A tyrosine sits on a strand of this target, flanked by a positively charged arginine and an oily leucine, so a binder arriving here meets aromatic, charged and aliphatic chemistry side by side. The target is an integrase DNA-binding domain-containing protein from Pseudomonadota, possibly just one domain of it, and the binder is a nanobody. Every structure and outcome here comes from a computer model judging predicted interfaces, and none is measured.

The target sequence: MPLSDIACKRAKPKDKPYRLSDGDGLYLRVQTNGSKLWQLRYLYLDKENILSFGQYPLVSLLGARGKRDEAKKLLIAGIDPAARRKQEKITAITEARGACAA

The starting nanobody: QVQLVESGGGLVQSGDSLRLSCTASGRSIRLLTLGWYRQAPGKRRELVADITHRDSTDYADSVKGRFTISRDNTKDTVYLQMNSLKPEDTAVYYCNAQNLALLREYWGKGTQVTVSS

In silico complex, binder last:
């Protein structure tokens, strides 16, 4: 059953961290201190991985779903979403430094 | 497409044991993460247990030590052994399968478990 924004907002901390599923690998992890972290659980080349998408509510439910859907497209194409995100960060840093140096 | 059919639910007394089975068709479960969820009336569906394709398991705190998830890839079946059942375990139990390589998820229609005091 997919999450609602109300379910995300009303999720309360427990004695141990727990997760709430939105489906298709997307989870909201509720920490003992009450912070709520978006995580994608996925498999790449037979290895289980977790990719973080940031904290609720700064990253909305709709925003997290968008990130999950982008990762799904990459996985279908045989691309590791974690590796793509790392490369995108490197490219962004390089372009920012190049703009300043020009 | 994967189809999941649960069985083994029923009415039992507090302290009893029950074994749920879920059989998949359409593809092998070998590379899937499999799980059991439950939903009591008026409550959200919650994870009970899951098991990865490499047999790593995770359990809800409320069932640790009482429930055991297992899989038999040759029969395309996932099991939930439920021991020391309590009235609080009363719920519809749903089988779940996840293809984490493609981010696809499949659900069974559920089986009722009722635990009387």
């Amino acid at each position: 059953m997919p999450l609602s924004d109300i379910a995300c907002k009303r999720a309360k901390p427990k004695d141990k961290p727990y997760r709430l599923s939105d489906g298709d690998g997307l989870y909201l992890r509720v920490q003992t201190n009450g912070s709520k972290l978006w995580q994608l659980r996925y498999l790449y080349l037979d290895k289980e991985n977790i990719l973080s998408f940031g904290q609720y509510p700064l990253v909305s439910l709709l925003g997290a779903r968008g990130k999950r859907d982008e990762a799904k497209k990459l996985l279908i194409a045989g691309i590791d979403p974690a590796a793509r995100r790392k490369q995108e960060k490197i490219t962004a840093i390089t372009e920012a430094r190049g703009a300043c140096a020009a | 497409q994967v189809q999941l059919v649960e069985s083994g639910g029923g009415l039992v007394q507090s302290g009893d044991s029950l074994r749920l089975s879920c059989t998949a068709s359409g593809r092998s479960i070998r590379l899937l993460t499999l799980g059991w969820y439950r939903q009591a009336p008026g409550k959200r569906r919650e994870l009970v247990a899951d098991i990865t394709h490499r047999d790593s398991t995770d359990y809800a705190d409320s069932v640790k030590g009482r429930f055991t998830i297992s899989r038999d890839n040759t029969k395309d079946t996932v099991y939930l052994q439920m021991n020391s059942l309590k009235p609080e375990d009363t719920a519809v139990y749903y089988c779940n399968a996840q293809n984490l390589a493609l981010l696809r998820e499949y659900w069974g229609k559920g089986t009722q478990v009722t635990v009387s005091s």

Residues are numbered sequentially along each chain, not by an antibody scheme. In the starting model, the binder's CDR3 loop lays Leu100 along the target's Arg41, Tyr42 and Leu43, and sets Leu103 between that strand and a helix. CDR2 forms salt bridges with the target's Arg19, Arg41 and Asp46. Each mutant is built on the best design so far, the incumbent, and compared with it.

What happens with histidine in place of Arg54 in CDR2 and arginine in place of Leu103 in CDR3? The mutant ranks far lower and is dropped. Arg54 normally pairs with the target's Asp46, while Leu103 nestles among the target's Asp24, Leu40, Tyr42, Lys72 and Leu75. The mutant has no reliable docked structure. A charge in that largely oily hollow is a plausible cause, but the replacements cannot be judged separately.

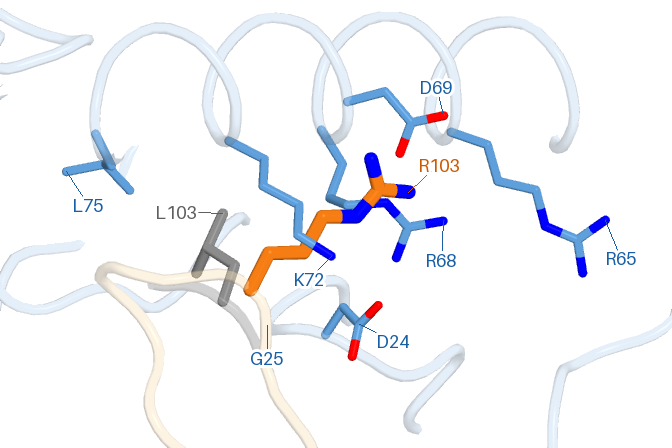
Arginine (orange) in place of Leu103 (gray), laid onto the earlier pose, with target residues including Asp24, Lys72 and Leu75 in blue. These views use one predicted model apiece and draw its polar contacts as dashes; only those that persist from model to model count as bonds in the text.

What about valine in place of Arg54, on its own? This is predicted to stabilize the complex, and the mutant becomes the incumbent. The salt bridge to the target's Asp46 disappears and valine makes no lasting contact, but the binder's Leu31 now rests against Asp46. Perhaps removing a long, flexible side chain lets the neighboring loop settle closer.

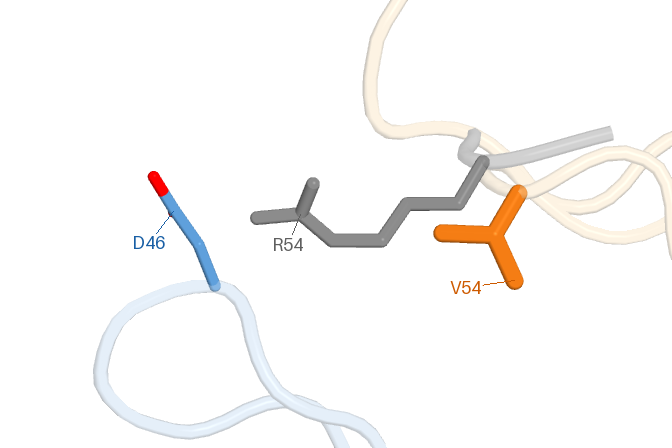
Valine in place of Arg54, with the target's Asp46.

How does the binder fare with aspartate in place of Thr33 in CDR1 and tryptophan in place of Gln98 in CDR3? The pair is predicted to be very harmful. In the incumbent, Thr33 has no regular partner and Gln98 hydrogen bonds to the target's Tyr27. The mutant cannot be placed with confidence, so both the bulky ring and the new charge remain suspects.

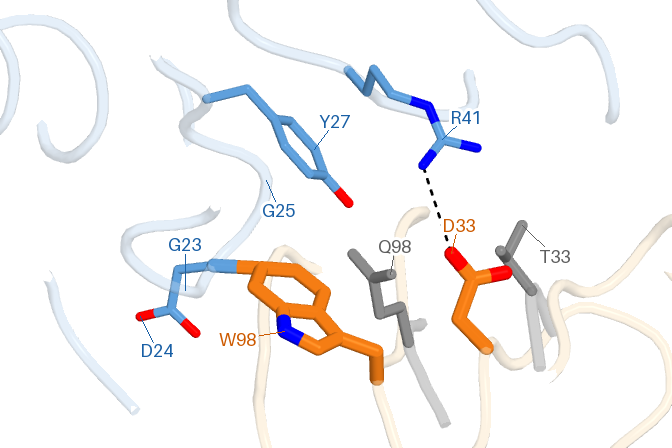
Tryptophan in place of Gln98 and aspartate in place of Thr33, with the target's Asp24, Tyr27 and Arg41.

Does tyrosine in place of Leu102, in CDR3, change anything? The ranking hardly moves, and the incumbent stays. Leucine only grazes the target's Lys72 and Ile76, whereas tyrosine leans properly on Ile76. That extra contact, apparently at the rim of the site, brings no clear predicted gain.

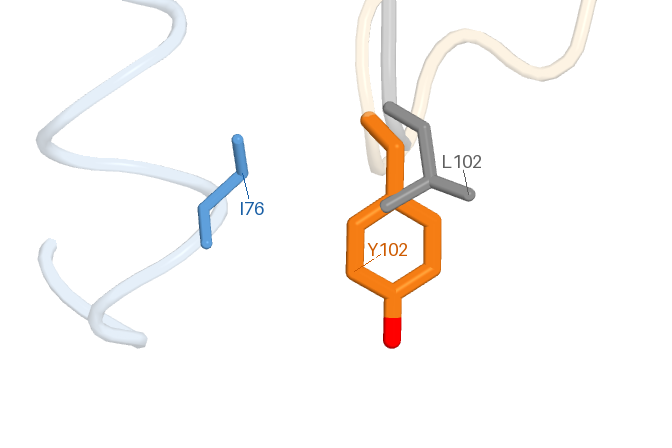
Tyrosine in place of Leu102, with the target's Ile76.

What does valine in place of Leu100, in the same loop, do? It is predicted to destabilize the complex severely. Leu100 lies against the target's Tyr42 and Leu43, and its backbone hydrogen bonds to that of Leu43. With valine, no convincing arrangement emerges. Valine is also hydrophobic, but it is shorter and branches nearer the backbone, which may spoil the fit.

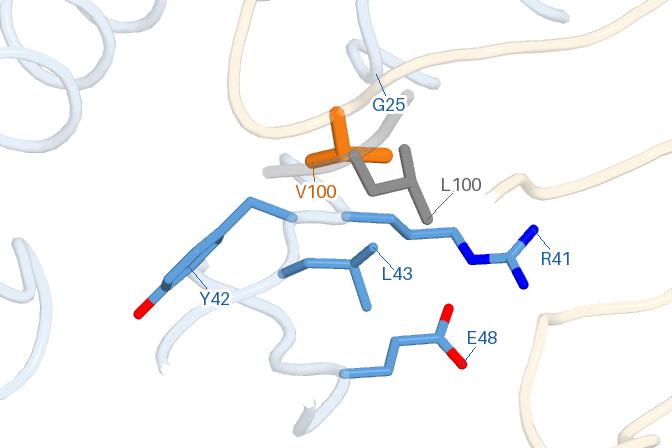
Valine in place of Leu100, with the target's Arg41, Tyr42 and Leu43.

And histidine in place of Leu102? It is predicted to be harmless, without displacing the incumbent. Like leucine, histidine brushes the target's Lys72 and Ile76, and it also skims Leu75. With leucine, tyrosine and histidine ranking alike, this position looks tolerant.

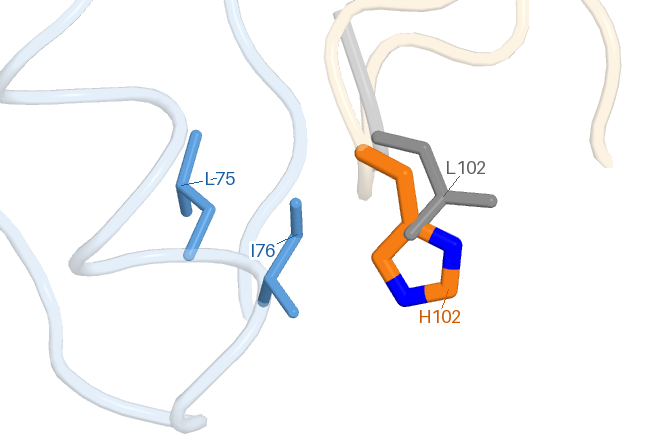
Histidine in place of Leu102, with the target's Leu75 and Ile76.

What comes of aspartate in place of Thr33 together with glycine in place of Leu100? This mutant ranks far below the incumbent, and its binding geometry is unresolved. Thr33 has no stable contact to lose, but glycine removes the side chain that meets the target's Tyr42 and Leu43. That seems a likely cost, although both mutants carrying Asp33 have now fared badly.

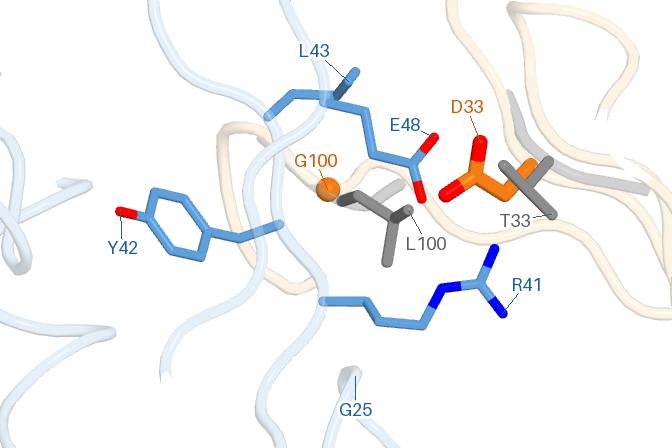
Glycine in place of Leu100 and aspartate in place of Thr33, with the target's Arg41, Tyr42, Leu43 and Glu48.

How about threonine in place of Asp58, in CDR2? Predicted stability is essentially unchanged, so aspartate stays. Asp58 forms a salt bridge with the target's Arg19, and threonine finds no consistent partner. The bridge may be worth little, as is common when water competes for both charges.

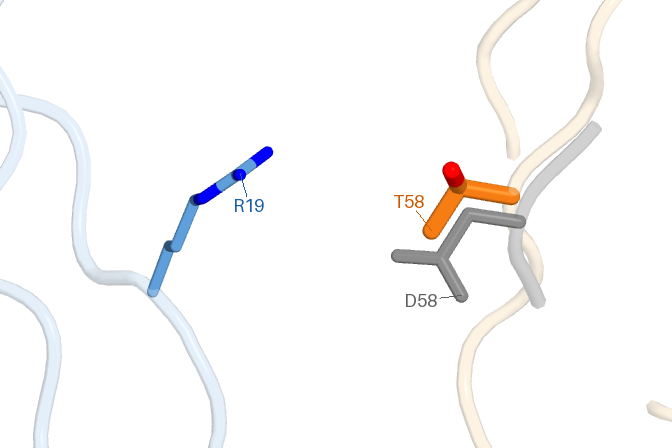
Threonine in place of Asp58, with the target's Arg19.

What is the effect of glycine in place of Leu31, in CDR1? The mutant ranks about level and is not kept. Leucine's packing against the target's Leu43 and Asp46 dwindles to a faint touch on Leu43, while the binder's framework residue Arg44 gains contact with the target's Ala7. Either Leu31 contributes little or the new contact offsets its loss.

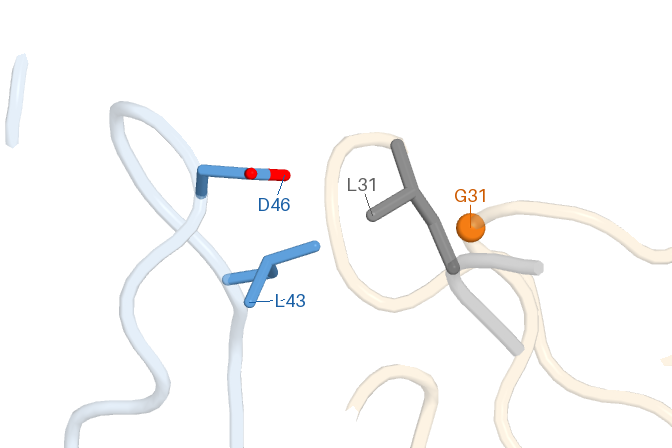
Glycine in place of Leu31, with the target's Leu43 and Asp46.

What if CDR3 carries phenylalanine in place of Leu103 and lysine in place of Arg104? Together they are predicted to be strongly destabilizing, leaving no trustworthy model of the complex. Leu103 is tucked against the target's Leu40, Tyr42 and Leu75, among others, while Arg104 merely skirts Asp24 and Lys72. Suspicion falls on the more enclosed position, though this pair alone cannot settle it.

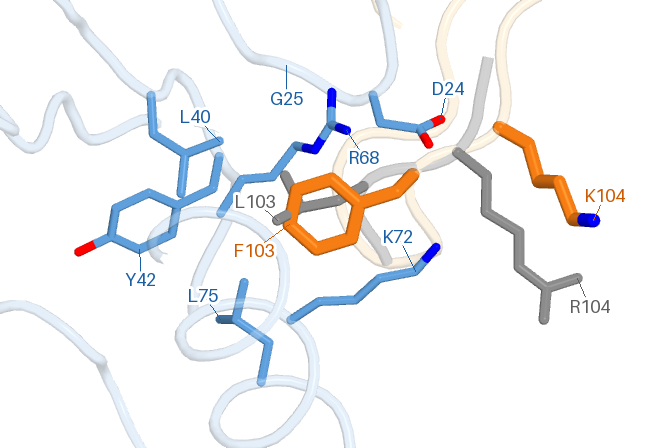
Phenylalanine in place of Leu103 and lysine in place of Arg104, with the target's Asp24, Tyr42, Lys72 and Leu75.

Where do isoleucine in place of Leu31 and tyrosine in place of Asp50, in CDR2, leave the design? It ranks much lower. In the incumbent, Leu31 touches the target's Leu43 and Asp46, and Asp50 pairs with its Arg19. A large ring at position 50 might crowd the interface, but without a dependable structure or separate mutants, that is a guess.

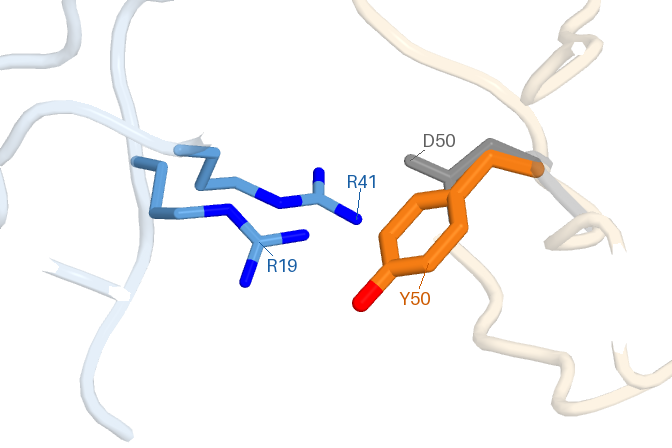
Tyrosine in place of Asp50, laid onto the earlier pose, with the target's Arg19 and Arg41.

Does aspartate in place of Glu105, in CDR3, make a difference? It is predicted to be helpful, and this mutant takes over as incumbent. Aspartate keeps glutamate's backbone-mediated hydrogen bonds with the target's Asp24, still sits near that like charge, and adds packing on Gly23. The shorter side chain may fit this target loop more snugly. Elsewhere, the binder's Leu31 loses its packing on Asp46, as does Leu103 on Asp24.

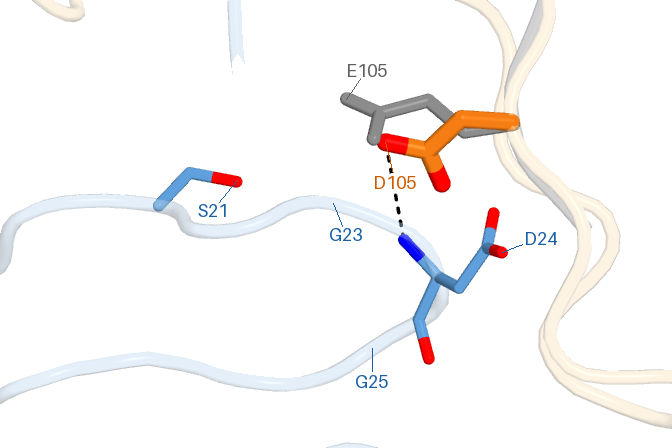
Aspartate in place of Glu105, with the target's Ser21, Gly23, Asp24 and Gly25.

What does lysine in place of Arg104 do by itself? The replacement is predicted to be harmless, but is not carried forward. Either side chain only glances off the target's Asp24. Although the background has changed a little, this points to phenylalanine as the trouble in the earlier pair.

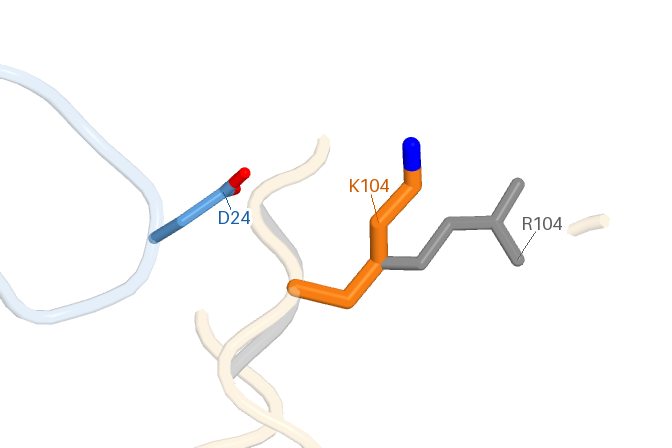
Lysine in place of Arg104, with the target's Asp24.

How does isoleucine in place of Thr33 turn out? It ranks lower. Threonine now lightly touches the target's Arg41 and Glu48, and isoleucine just Arg41. Farther away, the binder's Asp50 loses its salt bridge to Arg41, and His53 its hydrogen bond to the backbone of the target's Asp46. Those losses may outweigh the packing regained by Leu31 and Leu103, and the separation of the binder's Lys64 from the target's Lys16.

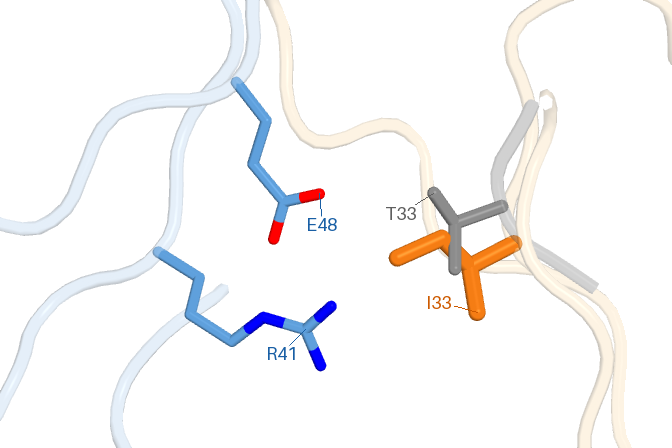
Isoleucine in place of Thr33, with the target's Arg41 and Glu48.

What about glutamine in place of Asp50 along with aspartate in place of Asn99, in CDR3? The pair is predicted to stabilize the complex, and both replacements join the incumbent. Asp50's salt bridges to the target's Arg19 and Arg41 give way to a hydrogen bond from glutamine to Arg41, and Asp58 also lets go of Arg19. Meanwhile, Leu31 gains packing on the target's Asp46, and Leu100 on Glu48. Position 99 has no persistent contact before or after, but could act through loop shape or charge, so neither replacement earns sole credit.

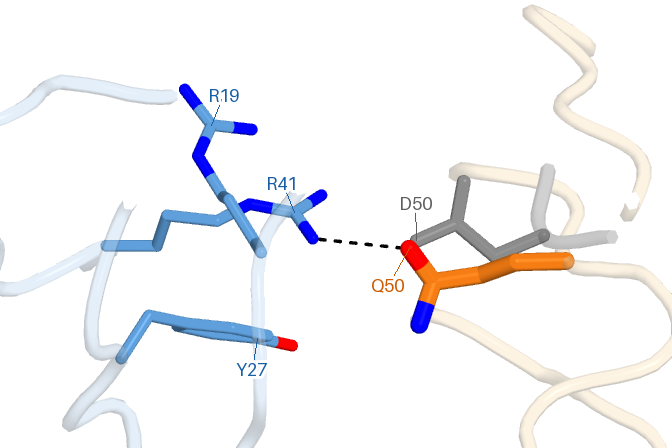
Glutamine in place of Asp50, with the target's Arg19, Tyr27 and Arg41.

On this background, how does valine in place of Leu100 fare? Once again it ranks far lower. Leucine now spans the target's Arg41, Tyr42, Leu43 and Glu48 and keeps its backbone bond, while the valine mutant finds no credible docking. The repeat suggests that leucine's reach and shape matter.

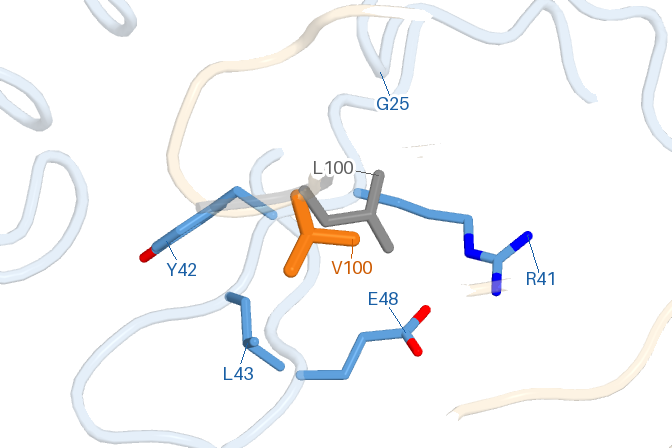
Valine in place of Leu100, laid onto the earlier pose, with the target's Arg41, Tyr42, Leu43 and Glu48.

What follows from phenylalanine in place of Leu103 alone? It is predicted to be severely harmful. Leucine occupies the hollow lined by the target's Leu40, Tyr42, Lys72 and Leu75, and phenylalanine is enough to leave the binder's placement uncertain. Its broad, rigid ring is probably a poor match for the space.

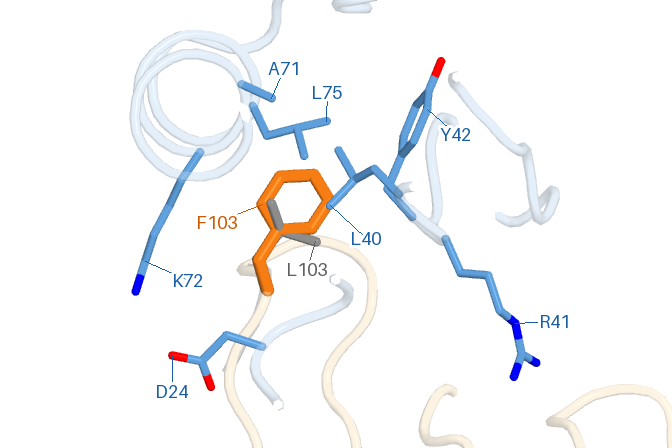
Phenylalanine in place of Leu103, laid onto the earlier pose, with the target's Leu40, Tyr42, Lys72 and Leu75.

And glutamine in place of Leu103? A large destabilization is predicted, with no reliable structure to inspect. Glutamine is close to leucine in size, but would bring a polar amide up against the target's Leu40 and Leu75. Taken with phenylalanine and arginine, it suggests that the hollow selects for both shape and oiliness.

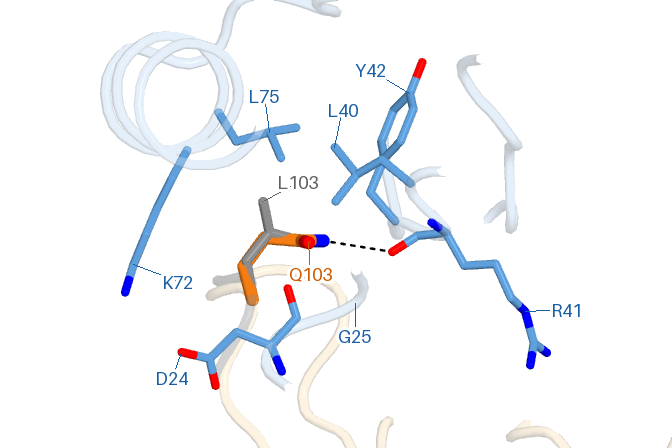
Glutamine in place of Leu103, with the target's Leu40, Tyr42, Lys72 and Leu75.

What happens with isoleucine in place of His53, in CDR2, and tryptophan in place of Leu100? The mutant ranks far lower, and its contacts cannot be read with confidence. Isoleucine's side chain cannot reproduce histidine's hydrogen bond to the backbone of the target's Asp46, and tryptophan may be too large for leucine's berth along the strand. Either or both could be responsible.

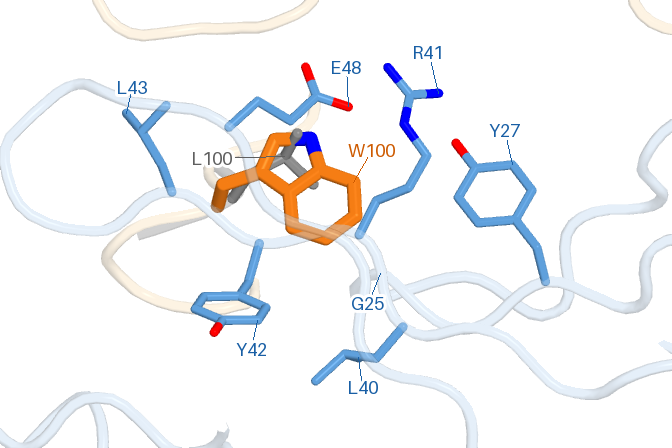
Tryptophan in place of Leu100, laid onto the earlier pose, with the target's Tyr27, Arg41, Tyr42 and Leu43.

The best design overall carries valine in place of Arg54, aspartate in place of Glu105, glutamine in place of Asp50 and aspartate in place of Asn99. It ranks far higher than the start, and its interface is predicted with confidence.

The final nanobody: QVQLVESGGGLVQSGDSLRLSCTASGRSIRLLTLGWYRQAPGKRRELVAQITHVDSTDYADSVKGRFTISRDNTKDTVYLQMNSLKPEDTAVYYCNAQDLALLRDYWGKGTQVTVSS

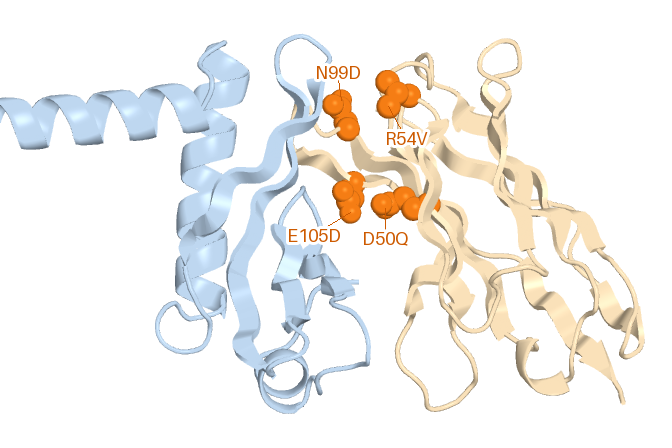
The whole final complex, with the target in pale blue, the binder in pale orange and the side chains that differ from the start as orange spheres.

Above all, the predictions favor a binder with leucines at positions 100 and 103 of CDR3. Leu100 lies along the target's strand, bonded backbone to backbone with Leu43, and Leu103 fills the hollow between that strand and the helix. Polar contacts surround them: Gln50 to the target's Arg41, His53 to the Asp46 backbone, Gln98 to Tyr27, and Asp105 to Asp24. Of these, only position 105 is tested alone, and there aspartate is preferred to the longer glutamate.

The CDR2 salt bridges appear dispensable, with valine favored over arginine at position 54 and Gln50 favored in company with Asp99. Positions 31, 58, 102 and 104 tolerate the single replacements tried. The predictions argue against valine at 100, phenylalanine or glutamine at 103, and isoleucine at 33. On the weaker evidence of paired replacements, they also discourage large rings at 50, 98 and 100, glycine at 100, isoleucine at 53, and new charges at 33 and 103.